Designing a nanobody against a Bacillaceae flavodoxin

A lone tryptophan stands out on the surface we are looking at, a large aromatic side chain in a site crowded with glutamates. It belongs to our target, a flavodoxin from Bacillaceae, and our binder is a nanobody.

Here is the target: MKKILIIYASMTGNTEVMAEIIEQSLTEEGLHVTVKEALRTKPKEMLKYDGVLLGAYTYEGGEIGDEFMLFYEDMEQVDLTGKIMAVFGSGDTFYKDTFCVAVDTVTEKLHELGANVVLDGLKVDLVPAGEDEDRCWKFGKDFAEKVKELIPS

And here is the starting nanobody: EVQLVESGGGLVQPGGSLRLSCAASGFPISSRGISWVRQAPGKGLEWIGHISRFGVAGYNPSLKSLVTISRDNSKNTLYLQMNSLRAEDTATYYCATRSEYYEDGSNFEYWGQGTTVTVSS

Predicted complex (target, then binder):
């Protein structure tokens, strides 16, 4: 059974709900899912899993939220070569120029660290409601499909 | 001692509405996320939705048009409002919560005993 790790940070609950929807979607696809908050996770733990999803909310001004920042900085010490990964997060379209910039920033870092980022970053405005719930569900299914394709058996 | 107790189930006609309650004790309902899950006779568990510790709700897309999750922190109680009920909504409904860390997506740590909803004419 393939093992997936979801690591997230959430200040208002938006990214937490995204993580829960994605987790349930992955579980429906038959994957074993572990979910952890970034504050309680060392980046080296990612190496133990077949696939890893990172959930990072965007703080005002386009910054990565404080709860994720330590994890983000410590990722520099981990060789993610070939690791199957993708990024999701919430933001606020009121801040048009910086909407979900944390998702882009984390994605760029994953590329720099050699990760195989297999999906476009999932960006949600505020609460994941309506079509956004469908998008979160599909994101999990698409990630499961990539993991199964790239690690057959 | 974390305890969850569901109530509000019963017999309802097709097209009807029903509100289920989940009374929590041993922890403030606002201190962690809680999910509603159901199991129809002879079927596996189906996740309905989740409400975060901050009160943000998210839903299984297949059910989102039929349900609303809410809570009343002063009563330490979670609610599931269900509308336009169909025979396929016949199930035992549970509220359940997780620890901060879990290794199996279906592996909720604390469960209620469930409340049964039967949709039948």
């Amino acid at each position: 059974m393939k093992k997936i790790l979801i690591i997230y940070a959430s200040m208002t609950g938006n990214t937490e709900v995204m993580a829960e929807i994605i987790e349930q979607s992955l579980t429906e696809e038959g994957l074993h899912v572990t979910v952890k908050e970034a504050l309680r996770t060392k980046p080296k733990e990612m190496l133990k899993y077949d696939g890893v999803l990172l959930g990072a909310y965007t703080y005002e001004g386009g910054e990565i939220g404080d709860e994720f920042m330590l994890f983000y900085e410590d990722m520099e010490q981990v060789d993610l070569t070939g690791k199957i990964m993708a990024v999701f997060g919430s933001g606020d379209t009121f801040y048009k120029d910086t909407f979900c910039v944390a998702v882009d920033t984390v994605t760029e870092k994953l590329h720099e660290l050699g990760a195989n980022v297999v999906l476009d970053g999932l960006k949600v405005d505020l609460v994941p409601a309506g079509e956004d719930e469908d998008r979160c569900w599909k994101f999990g299914k698409d990630f499961a499909e990539k993991v199964k394709e790239l690690i057959p058996s | 001692e974390v305890q969850l107790v569901e109530s509000g189930g019963g017999l309802v006609q097709p097209g009807g509405s029903l509100r289920l309650s989940c009374a929590a004790s041993g922890f403030p309902i606002s201190s962690r996320g809680i999910s509603w899950v159901r199991q129809a006779p002879g079927k596996g568990l189906e996740w309905i939705g989740h409400i975060s510790r901050f009160g943000v709700a998210g839903y299984n897309p297949s059910l989102k048009s039929l349900v609303t999750i809410s809570r009343d922190n002063s009563k330490n109680t979670l609610y599931l409002q269900m509308n336009s009920l169909r025979a396929e909504d016949t199930a035992t409904y549970y509220c359940a919560t997780r620890s901060e860390y879990y290794e199996d997506g279906s592996n909720f740590e604390y469960w209620g005993q469930g409340t049964t909803v039967t949709v039948s004419s």

Every structure and every effect on binding comes from a computer model, and none is measured. Residues are numbered sequentially along each chain, without an antibody scheme.

That tryptophan is W137, and the binder's framework residues W47, N60 and P61 gather around it. CDR2 covers the target's loop from M11 to G13 and the helix that follows, while R98 in CDR3 pairs with the target's E20 and E23. Each trial puts one mutation into the best binder so far, which we call the template.

We begin in CDR2 with S52T, where the serine rests against the target's E16. The model flags a possible gain in affinity, so this becomes the template. Threonine keeps that contact and also reaches the target's G13, its extra methyl group probably filling a little space.

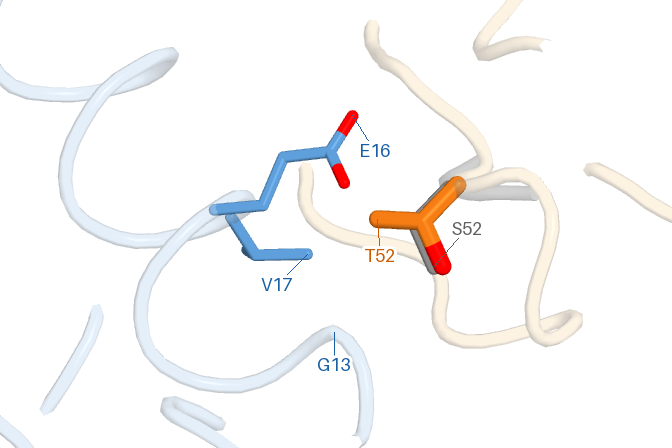
S52T, with the old side chain in gray, the new one in orange and the target's G13, E16 and V17 in blue. Only one of the repeated predictions is pictured each time, with dashes for its possible hydrogen bonds; some don't hold up in repeat predictions, and the text doesn't count them.

Nearby is H50R. This CDR2 histidine hydrogen-bonds to the target's E16 and lies against E20. When the mutation is modeled, the complex is destabilized, and we keep histidine. The variant cannot be placed reliably, so we have no contacts to interpret. Arginine may simply be too long here, however suitable its charge looks.

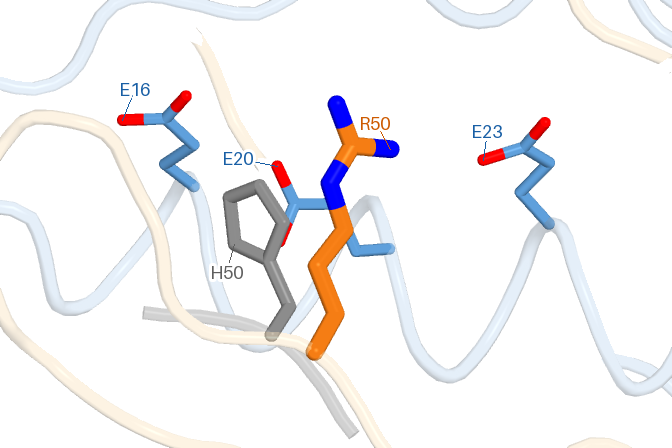
H50R beside the target's E16, E20 and E23.

Now to CDR3 and D104H, replacing an aspartate that has no lasting contact with the target. This mutation is predicted to strengthen binding greatly, and we carry it forward. H104 settles against the target's V35 and their backbones hydrogen-bond, as do those of the binder's Y102 and the target's E37. Other contacts shift too: the target's E16, for instance, loses its bond to H50 and gains a salt bridge with the binder's R53. Removing a negative charge near an acidic surface plausibly lets CDR3 lie along the target's strand.

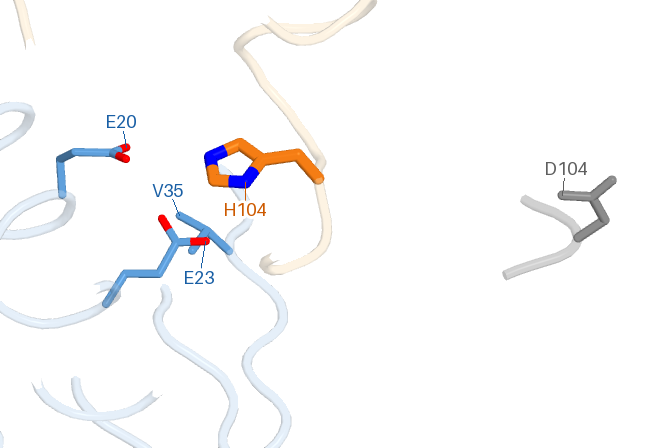
D104H with the target's E20, E23 and V35, the old binder superimposed on the new pose.

Next comes Y102G. Besides making that backbone bond, this CDR3 tyrosine leans on the target's E37 and R40. The variant shows reduced predicted binding. Glycine only grazes the target's V35 and R40, and the backbone bond is gone. The ring probably supplies packing that also holds the main chain in position.

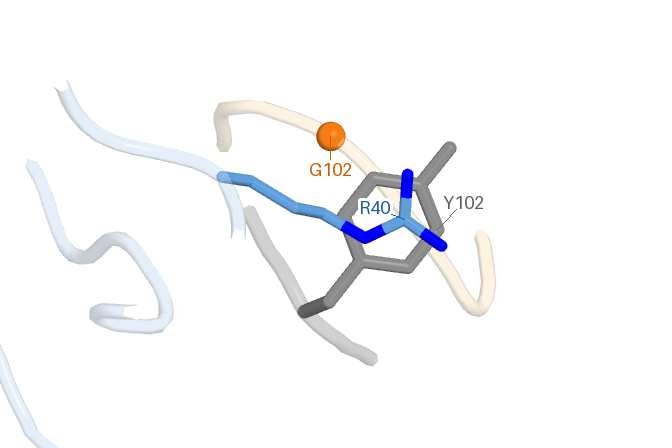
Y102G near the target's R40, the old binder superimposed on the new pose.

With Y102E, we trade the same ring, lying against the target's E37 and R40, for an acid. In the model, this binder underperforms the template, so tyrosine stays. Glutamate finds no stable partner, not even R40, and the binder's E103 ends up near the like-charged E45 of the target. Both replacements suggest that the aromatic packing matters.

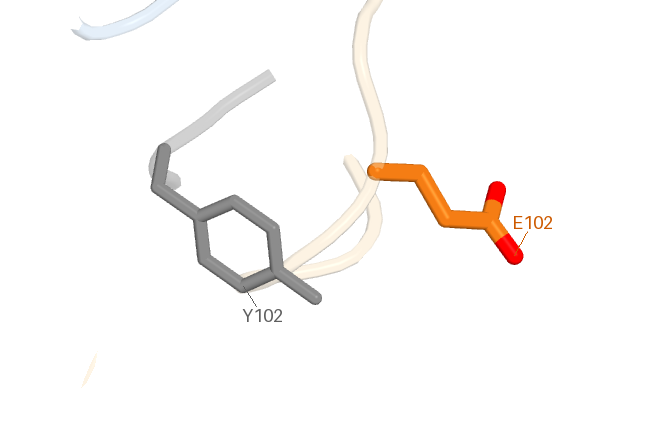
Y102E, the old binder superimposed on the new pose, with no target residue near enough to draw.

Back in CDR2 we have Y59V. This tyrosine presses against the target's E133 and hydrogen-bonds to it through the backbone. For predicted binding, the mutation is harmful. Valine preserves the hydrogen bond but gives up the packing, presumably because it is too short.

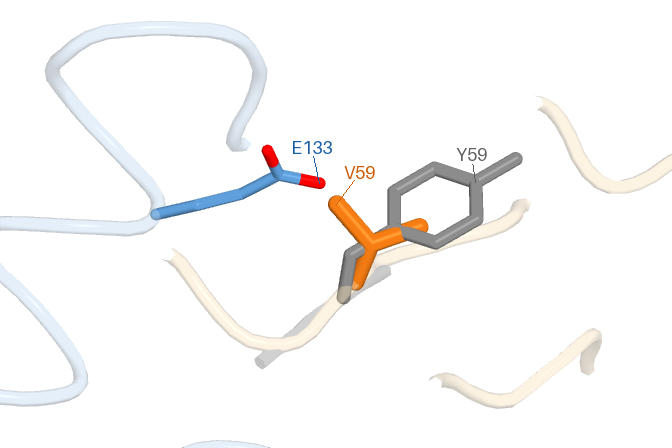
Y59V beside the target's E133.

Also in CDR2 is F54D, where the phenylalanine sits on the target's T12 and G13. The model flags a possible large gain in affinity, and D54 joins the template. Aspartate keeps both contacts and adds a hydrogen bond to the backbone of G13. In flavodoxins, this loop normally cradles the phosphate of the flavin cofactor. Its backbone may therefore welcome a carboxylate, enough to outweigh repulsion from the target's nearby E16.

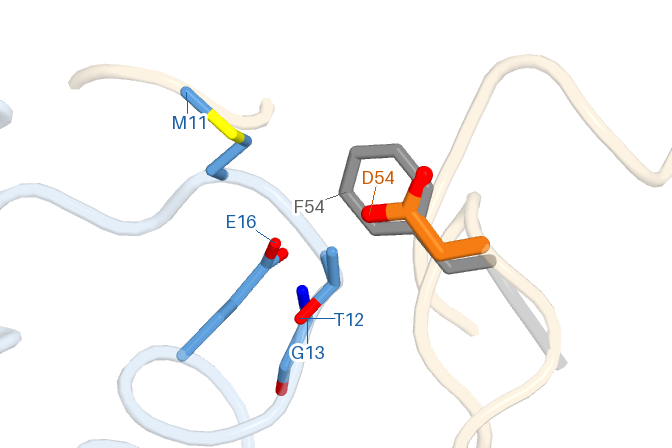
F54D with the target's M11, T12, G13 and E16.

In CDR3, S106A replaces a serine that touches and hydrogen-bonds to the target's T27, and pairs backbones with V33. The modeled complex is essentially unaffected, and the template keeps serine. Alanine loses both bonds, but lies against the target's T27 and E23 and makes a backbone hydrogen bond to E23. The two arrangements seem to be worth about the same.

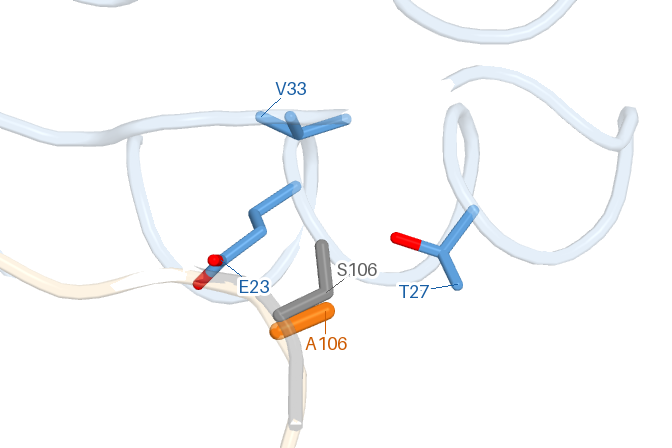
S106A with the target's E23, T27 and V33.

Consider E103I, in the same loop. The glutamate lies along the target's K36 and forms a salt bridge with it. The mutation is predicted to weaken binding. Isoleucine merely brushes the target's V35, and the binder's Y101 comes away from E37. Losing the charge pair probably loosens this stretch of CDR3.

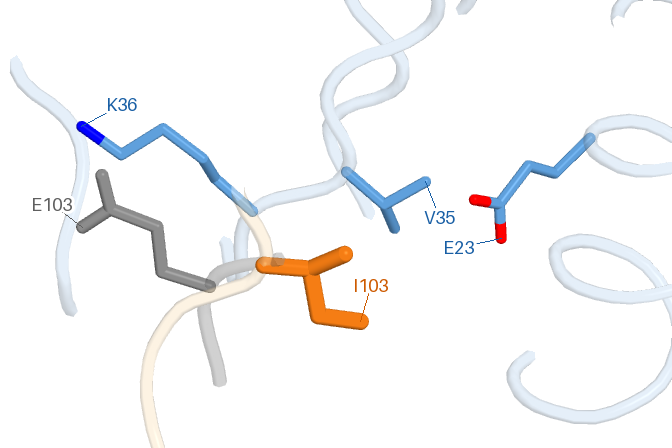
E103I with the target's E23, V35 and K36.

D54L takes us back to the aspartate that touches the target's T12 and G13 and bonds to the G13 backbone. This variant shows reduced binding in the model. Leucine retains only the contact with T12. It relieves the repulsion from the target's E16, but apparently that does not repay the lost hydrogen bond.

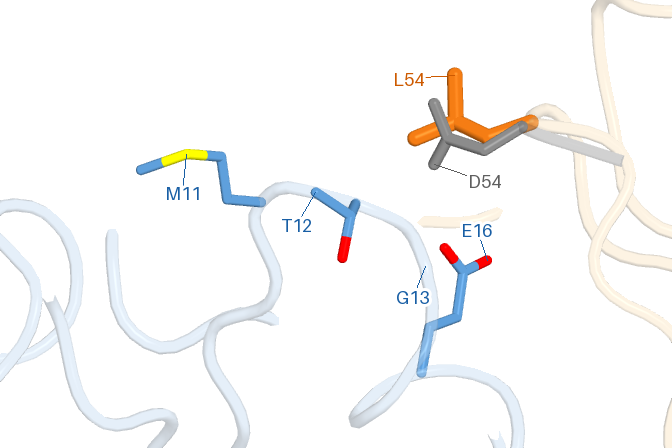
D54L with the target's M11, T12, G13 and E16.

Then there is G105P, at a CDR3 glycine that skims the target's E23, V33 and T34. This binder is computed to underperform the template. Proline makes the same faint contacts, and the neighboring S106 even gains one with E23, so the contacts do not explain the result. Proline's restricted backbone may fit the loop poorly.

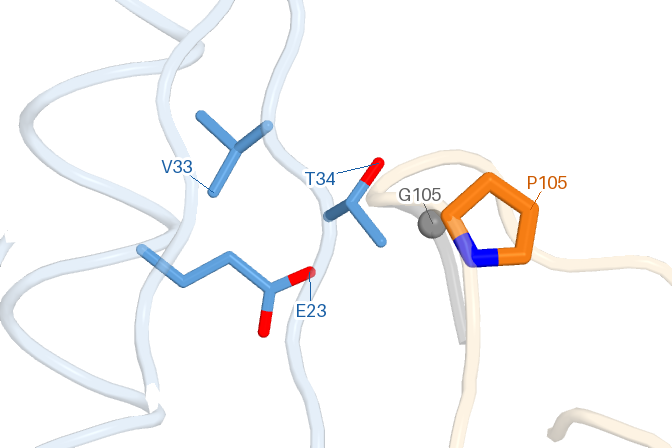
G105P with the target's E23, V33 and T34.

E103L again replaces the glutamate paired with the target's K36. For predicted binding, it is very harmful. Leucine does rest on the target's V35, but the salt bridge goes, along with Y101's packing and Y102's backbone bond at the target's E37. Even the binder's D54 loses its packing on G13. Both hydrophobic replacements point to the charge pair as an anchor for the loop.

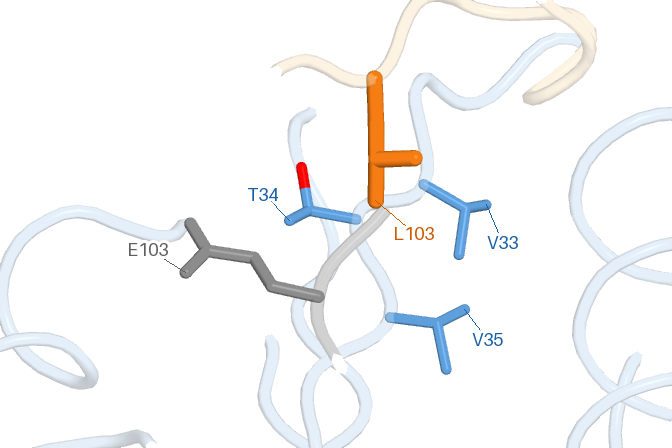
E103L with the target's V33, T34 and V35, the old binder superimposed on the new pose.

With D54N, the aspartate on the target's T12 and G13 becomes a neutral amide of nearly the same shape. The model flags a possible large loss of affinity. Asparagine still touches both residues, but the hydrogen bond to G13 disappears. Phenylalanine, leucine and asparagine all lack that bond and all trail aspartate, which suggests that the loop prefers the charge itself. The contacts do not tell us why asparagine costs more than leucine.

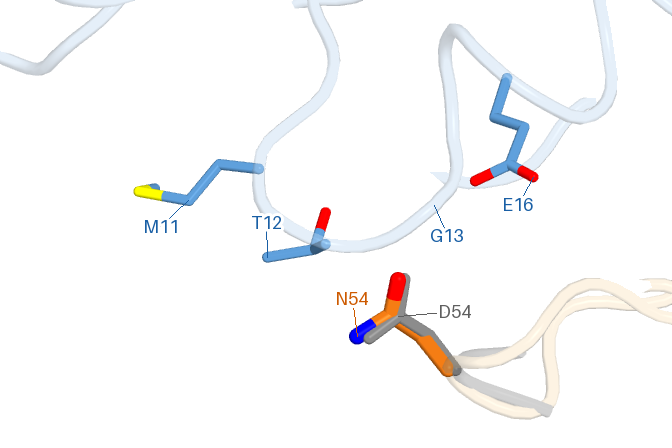
D54N with the target's M11, T12, G13 and E16.

Turn to R98N, near the base of CDR3, where arginine forms salt bridges with the target's E20 and E23. When we model it, the complex is strongly destabilized. Asparagine holds no steady contact with the target, most likely because it has neither the reach nor the charge.

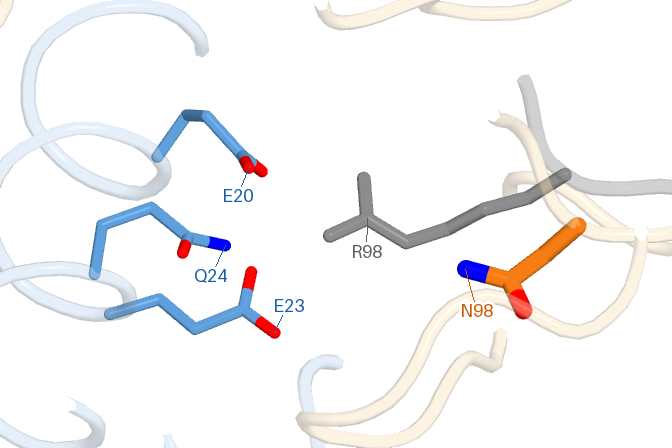
R98N with the target's E20, E23 and Q24.

In CDR2, T52K replaces the threonine that now rests against the target's E16 and V17. It is predicted to weaken binding greatly. No trustworthy pose emerges, so any reason is tentative, but a spot that accommodates serine and threonine may have no room for lysine.

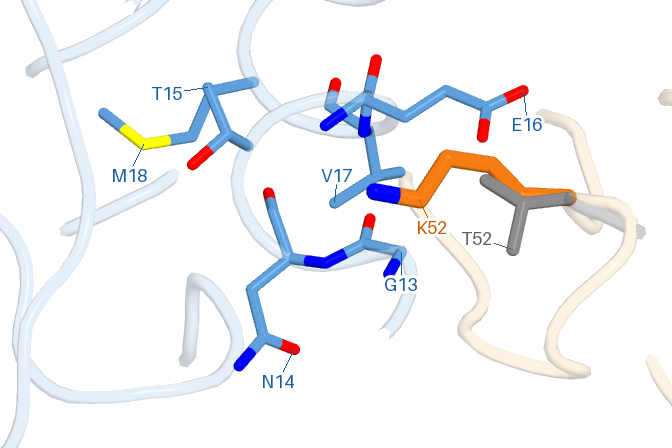
T52K with the target's residues G13 through M18, the variant superimposed on the earlier design's pose.

R98K puts a different positive side chain in place of the arginine that bridges the target's E20 and E23. The variant shows reduced predicted binding. Lysine keeps the salt bridge to E23 but loses the one to E20, although the binder's W47 now touches that residue. The loss is smaller than with asparagine, so charge seems to do part of the job, and arginine's broad guanidinium group the rest.

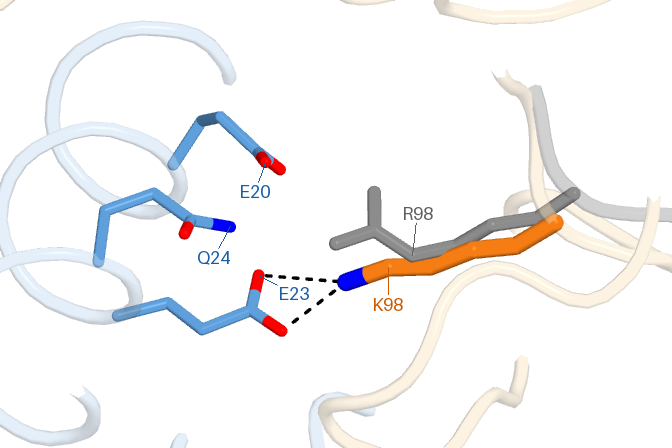
R98K with the target's E20, E23 and Q24.

The best-ranked design of the series is S52T+F54D+D104H. It is predicted to bind far better than the starting nanobody, and its interface is modeled with confidence.

Here is its sequence: EVQLVESGGGLVQPGGSLRLSCAASGFPISSRGISWVRQAPGKGLEWIGHITRDGVAGYNPSLKSLVTISRDNSKNTLYLQMNSLRAEDTATYYCATRSEYYEHGSNFEYWGQGTTVTVSS

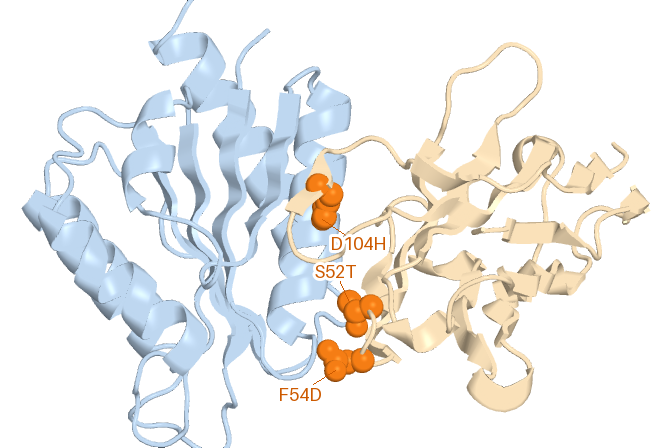
The whole final complex, with the target in pale blue, the binder in pale orange and the side chains of S52T+F54D+D104H as orange spheres.

So what does this target want from a binder? In CDR2, the predictions favor aspartate at 54, bonded to the backbone of the target's G13, with a compact threonine at 52, histidine at 50 and tyrosine at 59. In CDR3, they favor arginine at 98 to span the target's E20 and E23, tyrosine at 102 against E37 and R40, and glutamate at 103 to pair with K36. Histidine at 104 pairs backbones with the target's V35 and, in the final model, also hydrogen-bonds to E23. Position 106 accepts serine or alanine. The framework residues around the target's W137 remain in contact, though no trial tests them.

The predictions argue against long basic side chains at binder positions 50 and 52, aspartate at 104 and proline at 105. They also disfavor giving up the rings at 59 and 102, or the charges at 54, 98 and 103. Acidic as this surface is, the favored charge at each position depends on its immediate partner, and at two of them that charge is negative.